# Designing a minibinder for a DUF952 domain-containing protein

The target was a DUF952 domain-containing protein from Chlorarachniophyceae.

Target sequence: MAQKQEIIYHMLEKKEWAACEGKEYYPKTYKQDGFTHATGEAKFLIKIANMFYKESKEEWVCIAIDTNKLKAEVKWEAPAPVGNKKGDESEPKVLFPHIYGPILHAEVVKVYPIVRCDKGEFLSIEGL

Starting binder: SKEEAEAFEKSAKKLKALLEEKGHKEAAEILQKVMERARENGYLFLGFANQYLKRVYKEKILNQ

Modelled complex:
């Protein structure tokens, strides 16, 4: 696919990232999903966070993952392909990177704090 | 798709009822707000929406 990106982004709670130092990181939903959700375009992160995580009381971070360092396979797939007939979709409009395997701290090139207001709205990704 | 949006709504409604039954009133209220934001945005990012549901279920129902 011509959309392969050198850097992909994943957001998670700061405490989740800290807890996996020296270990393999898998999000809580990995077993059910079979992969980790990420995005190639950082501009989507704030919107996603505000749609689904605005009420979270946690601090959040965005990790920038170098796909050249990442040992797990990355597949660029439609965000909600359901079923097993990918050949019937001739042209997905937006592809998202799915990471099939763990993420290691050494594979992350930068950790960005995510800025929130006192009301919980996600405002920006600091430094990105 | 319409089918994926309907599946999300069905799953979200079931989870909300379960949260209420188990006494997780605040989580149920938050889920209602998430459902409203999903509708207002035309069900964009349904993959992340479904991930959100699974995360809530694991944290509030399975990790009791």
């Amino acid at each position: 696919m011509a959309q392969k990106q050198e850097i992909i982004y994943h957001m998670l709670e700061k405490k989740e990232w800290a807890a996996c130092e020296g270990k393999e990181y898998y999000p809580k939903t990995y077993k059910q999903d079979g992969f980790t959700h990420a995005t190639g375009e950082a501009k989507f992160l704030i919107k996603i966070a505000n749609m689904f995580y605005k009420e979270s009381k946690e601090e959040w971070v965005c990790i920038a993952i170098d796909t050249n360092k990442l040992k797990a396979e990355v597949k660029w797939e439609a965000p909600a392909p359901v079923g097993n007939k990918k050949g019937d979709e001739s042209e997905p409009k937006v592809l998202f990177p799915h990471i099939y395997g763990p993420i290691l701290h050494a594979e992350v090139v930068k950790v960005y704090p995510i800025v929130r207001c006192d009301k919980g709205e996600f405002l920006s990704i600091e430094g990105l | 798709s319409k089918e994926e949006a309907e599946a999300f709504e069905k799953s979200a409604k079931k989870l909300k009822a379960l949260l209420e039954e188990k006494g997780h009133k605040e989580a149920a209220e938050i889920l209602q707000k998430v459902m409203e934001r999903a509708r207002e945005n035309g069900y964009l990012f349904l993959g992340f929406a479904n991930q959100y549901l699974k995360r809530v279920y694991k944290e509030k129902i399975l990790n009791q």

None of these binders was made or tested; all structures and binding effects are predictions.

## R37I + L44R

With R37I + L44R, the binder ranked far below the starting design in predicted binding and had no reliable pose. Its Arg37 had hydrogen-bonded to the backbone of target Asn50 and Met51 and formed a salt bridge with Glu55. Isoleucine can do neither, a plausible cost, though the new charge at binder position 44 may also have hurt.

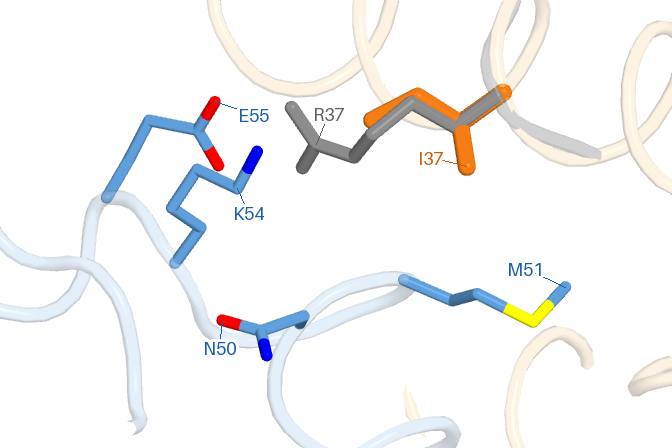
R37I overlaid on the parent's pose near target Asn50, Met51, Lys54 and Glu55, with the old side chain gray, the new one orange and target residues blue. The close-ups each come from a single predicted structure, whose polar contacts are dashed; the discussion ignores those that don't recur across predictions.

## L44S + R55I

Introducing L44S + R55I severely impaired predicted binding and left the pose uncertain. Binder Leu44 had only grazed the target, whereas Arg55 had formed salt bridges with target Glu13 and Glu16, so the lost charge seemed the likelier cause.

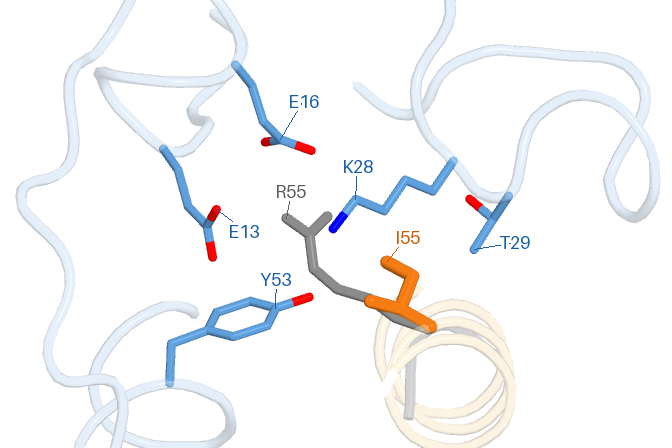
R55I overlaid on the parent's pose near target Glu13, Glu16 and Lys28.

## I30V + N41L

The complex bearing I30V + N41L was predicted to be much looser, with no dependable pose. Binder Ile30 had rested against target Glu55, and Asn41 against Met51. Leucine would seem a natural partner for methionine, so these contacts offered little explanation.

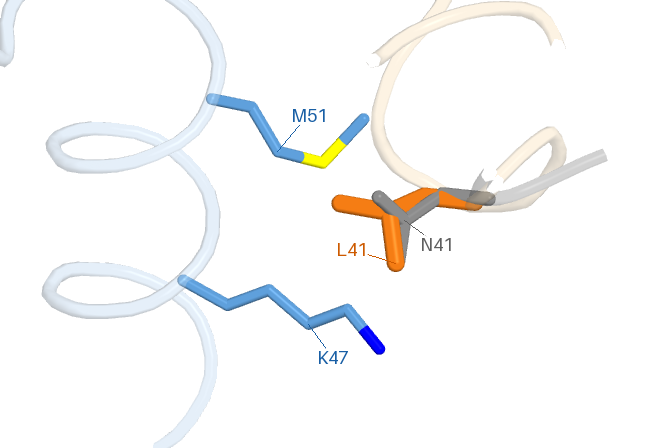
N41L overlaid on the parent's pose near target Lys47 and Met51.

## A49L + E59Q

Relative to the parent, A49L + E59Q seemed to favor complex formation in the prediction. In the binder's third helix, Ala49 had touched only target Phe52; leucine also reached Met51, probably covering more of this hydrophobic patch. Binder residue 59 traded a salt bridge with target Lys28 for contact with Gln32.

The pose also shifted, leaving binder Arg55 paired with target Asp33, so neither swap could take sole credit. This design became the parent.

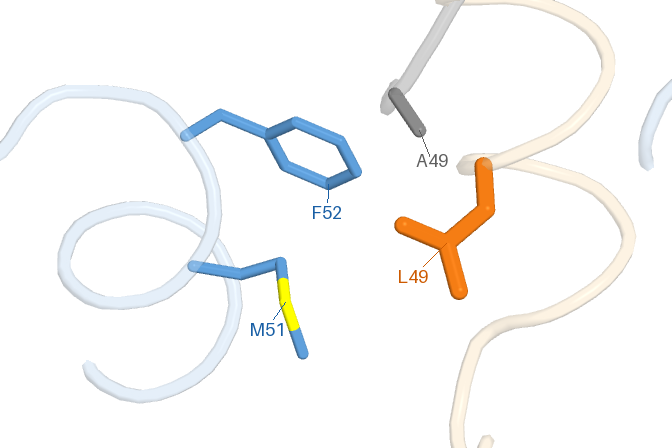
A49L beside target Met51 and Phe52.

## K33N + L49W

K33N + L49W made the predicted interaction far weaker, and no trustworthy pose emerged. Tryptophan may have been too bulky for the place binder Leu49 occupied against target Met51 and Phe52. Shortening binder Lys33, which had lain against target Glu55, could also have contributed.

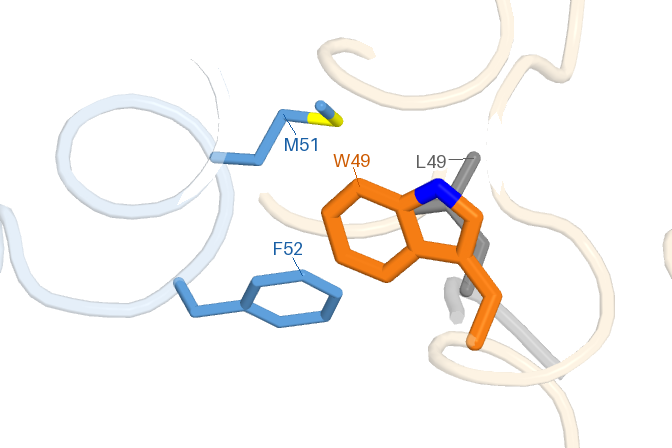
L49W beside target Met51 and Phe52.

## G47F + L49I

The expected effect of G47F + L49I on affinity was strongly detrimental, and the pose was unresolved. Binder Gly47 had skimmed target Pro79 and Ala80, perhaps leaving no room for a ring. Isoleucine branches closer to the backbone than leucine and may have fitted target Met51 and Phe52 less well.

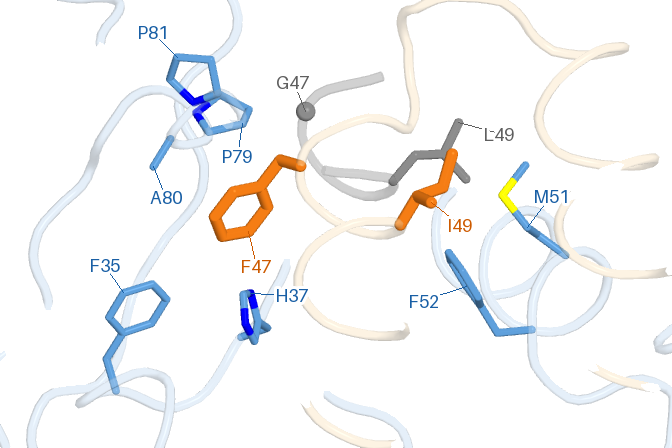
G47F and L49I among target Met51, Phe52, Pro79 and Ala80.

## Y52K + R55Q

With Y52K + R55Q, the binder fell far below the parent in predicted binding. Its Tyr52 had packed against target Phe52, which lysine scarcely reached. Binder Gln55 kept a hydrogen bond to target Asp33 but lost the salt bridge and the contacts with Gln32 and His37. Both the aromatic ring and the charge may have mattered.

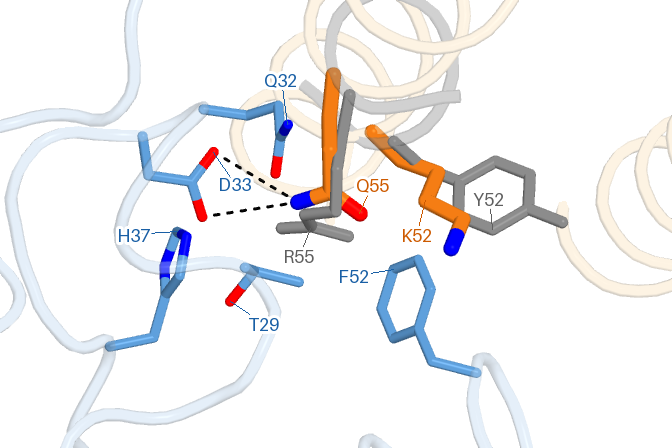
R55Q and Y52K near target Thr29, Gln32, Asp33, His37 and Phe52.

## E4I + Y52Q

Introducing E4I + Y52Q impaired predicted binding. Binder residue 4, in the first helix, only brushed a target loop before and after. Binder Gln52 still met target Phe52, but probably made a poorer partner than an aromatic ring. Binder Phe48 also lost contact with target Pro79.

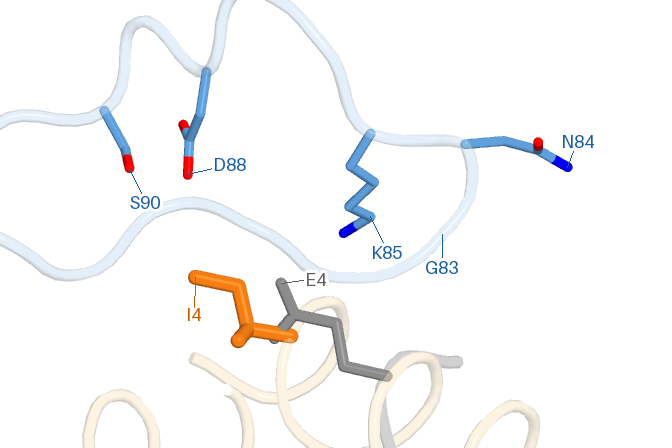
E4I near target Gly83, Asn84, Lys85 and Ser90.

## R37G + R55E

The complex with R37G + R55E was modelled as far looser and lacked a convincing pose. Glycine removed the binder side chain that had gripped the target backbone and Glu55, and it tends to destabilize helices. Glutamate at binder position 55 likely turned attraction to target Asp33 into repulsion.

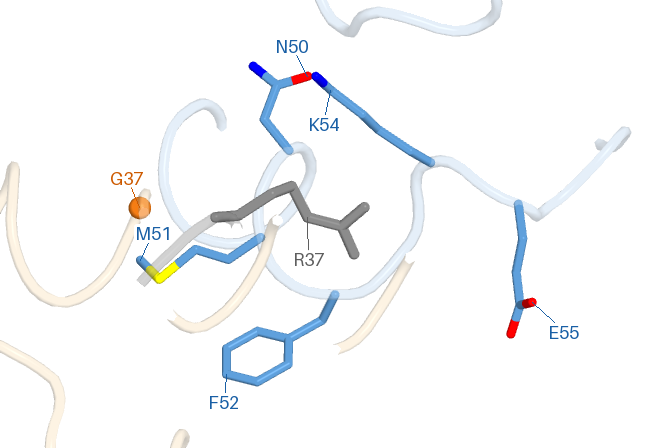
R37G near target Asn50, Met51, Lys54 and Glu55.

## F48Y + R55K

F48Y + R55K seemed to strongly disfavor complex formation, with no settled pose predicted. Binder Phe48 had nestled among target Ile48, Phe52, Pro79 and Phe96, where an added hydroxyl might not have fitted. Lysine preserved the charge at binder position 55, but not arginine's reach or broad hydrogen-bonding head.

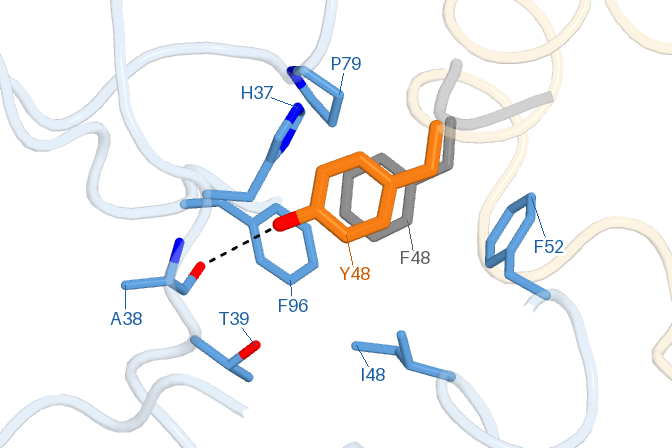
F48Y among target His37, Ile48, Phe52, Pro79 and Phe96.

## E20K + F48E

E20K + F48E made the predicted interaction stronger. Binder residue 20 had no lasting target contact in either form. Binder Glu48 still lay against target Phe52 and Phe96 but gave up Ile48 and Pro79, while binder Gln59 gained a hydrogen bond to target Gln32.

Placing a charge among hydrophobic groups is usually costly, and these contacts did not fully explain the gain. The nearby target His37 may have made the site more welcoming to a polar group than it looked. Both swaps were carried forward.

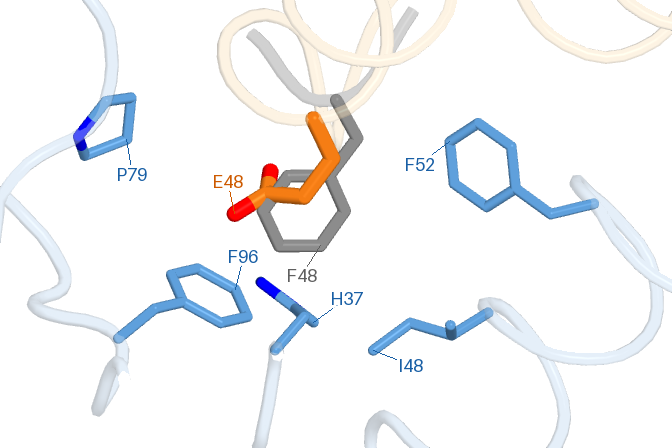
F48E among target His37, Ile48, Phe52, Pro79 and Phe96.

## I30E + V34I

The predicted effect of I30E + V34I on affinity was highly detrimental, with no reliable pose. Binder Ile30 had leaned on target Glu55, so glutamate probably brought like charges together. Binder Val34 had only grazed target Met51 and Phe52, and the effect of enlarging it could not be separated out.

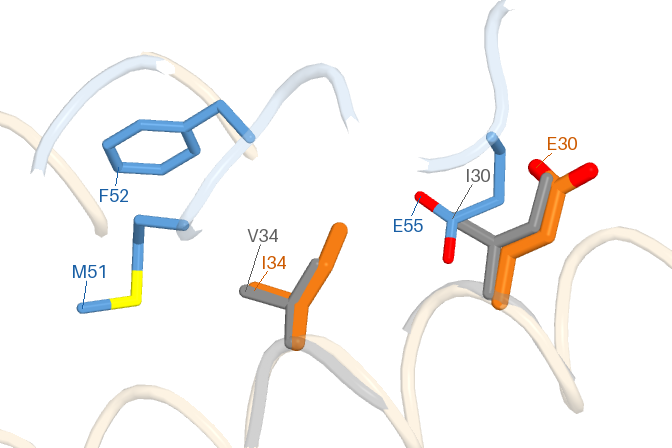
I30E and V34I overlaid on the parent's pose near target Met51, Phe52 and Glu55.

## E4K + A38N

With E4K + A38N, the binder was predicted to rank far beneath the parent. Its residue 4 touched target Val82 either way, though the charge was reversed. In the second helix, binder Asn38 pressed on target Met51, which alanine had hardly reached, while binder Leu49 lost that contact. The larger side chain may have displaced a more useful one.

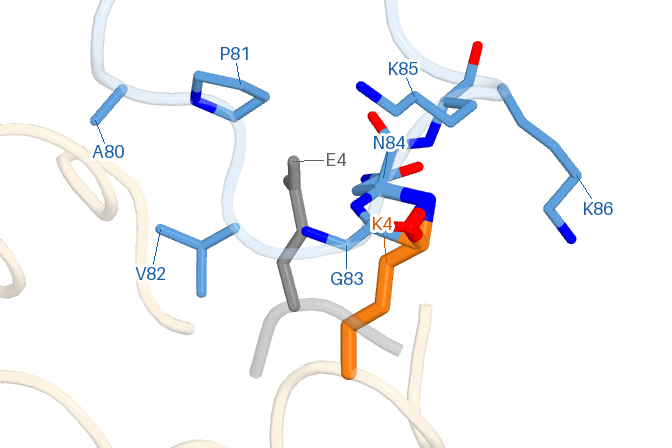
E4K beside the target loop from Ala80 to Lys86, including Val82.

## L49I + R55K

Introducing L49I + R55K greatly impaired predicted binding and left no credible pose. These conservative swaps altered the binder's contacts with target Met51 and Phe52 and with Asp33, respectively. Each had already appeared in a poor design, suggesting that exact shape mattered, but neither was tried alone.

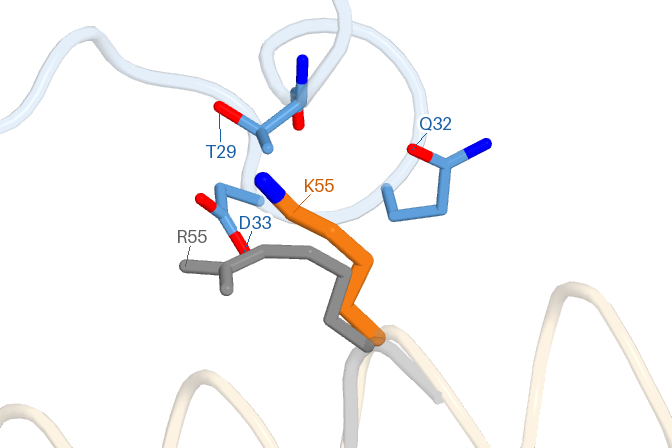
R55K overlaid on the parent's pose near target Thr29, Gln32 and Asp33.

## E21K + Q51I

The complex bearing E21K + Q51I was predicted to be tighter. Binder residue 21 stayed clear of the target. Binder Gln51 had hydrogen-bonded to target Asp33; isoleucine instead settled against Phe35, His37 and Pro79, rings well suited to a nonpolar partner.

Binder Glu48 also gained hydrogen bonds to target His37 and His98, and binder Leu44 reached target Phe44. This rearrangement plausibly drove the gain, although Lys21 could have helped indirectly. The design became the parent.

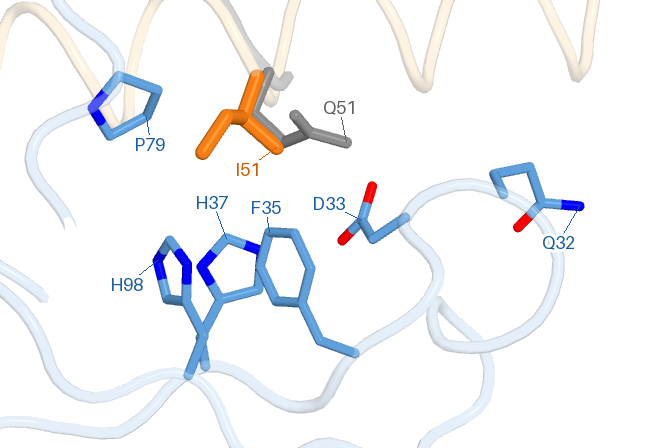
Q51I near target Asp33, Phe35, His37, Pro79 and His98.

## I30A + A38M

Relative to the parent, I30A + A38M was predicted to strongly disfavor complex formation. Binder Ala30 still touched target Glu55, with less surface to offer. Binder Met38 reached target Met51 and, as with Asn38, Leu49 lost it, again suggesting crowding. Binder Glu48 also lost its hydrogen bond to target His98.

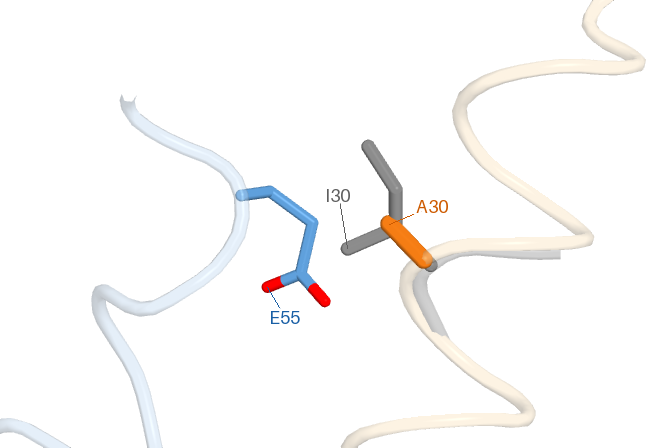
I30A beside target Glu55.

## What this target wants from a binder

The best design carried E20K + E21K + F48E + A49L + Q51I + E59Q. Its predicted binding was far better than that of the starting binder, and its interface was modelled with confidence.

Final binder: SKEEAEAFEKSAKKLKALLKKKGHKEAAEILQKVMERARENGYLFLGELNIYLKRVYKQKILNQ

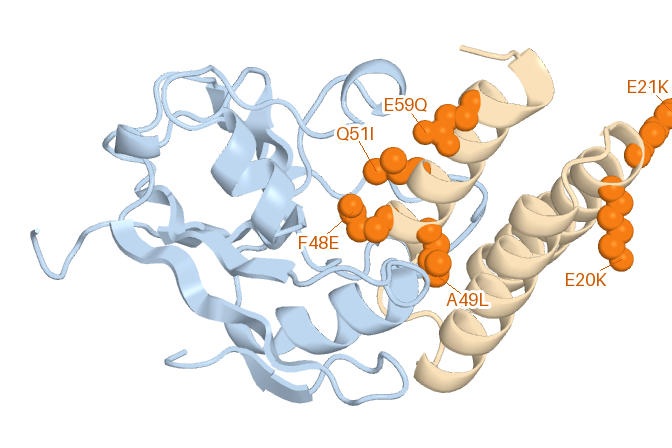
The final complex, with the target pale blue, the binder pale orange and side chains that differ from the start as orange spheres.

The predictions favored a hydrophobic center. Binder Leu49 and aromatic Tyr52 covered target Phe52, with Leu49 also reaching Met51, and binder Ile51 met target Phe35, His37 and Pro79. Binder Phe45, never varied, lay against target Phe44, Lys47, Ile48 and Phe96.

Around that center, they favored specific polar partners: binder Arg37 for the target's Asn50 and Met51 backbone and Glu55, Arg55 for target Asp33, Glu48 for target His37 and His98, and Gln59 for target Gln32.

The models argued against replacing either arginine, even with lysine at 55. They also disfavored tryptophan or isoleucine at binder position 49, lysine or glutamine at 52, larger side chains at 38 and 47, and smaller or acidic ones at 30. Because every swap came paired with another, each of these preferences remains an inference.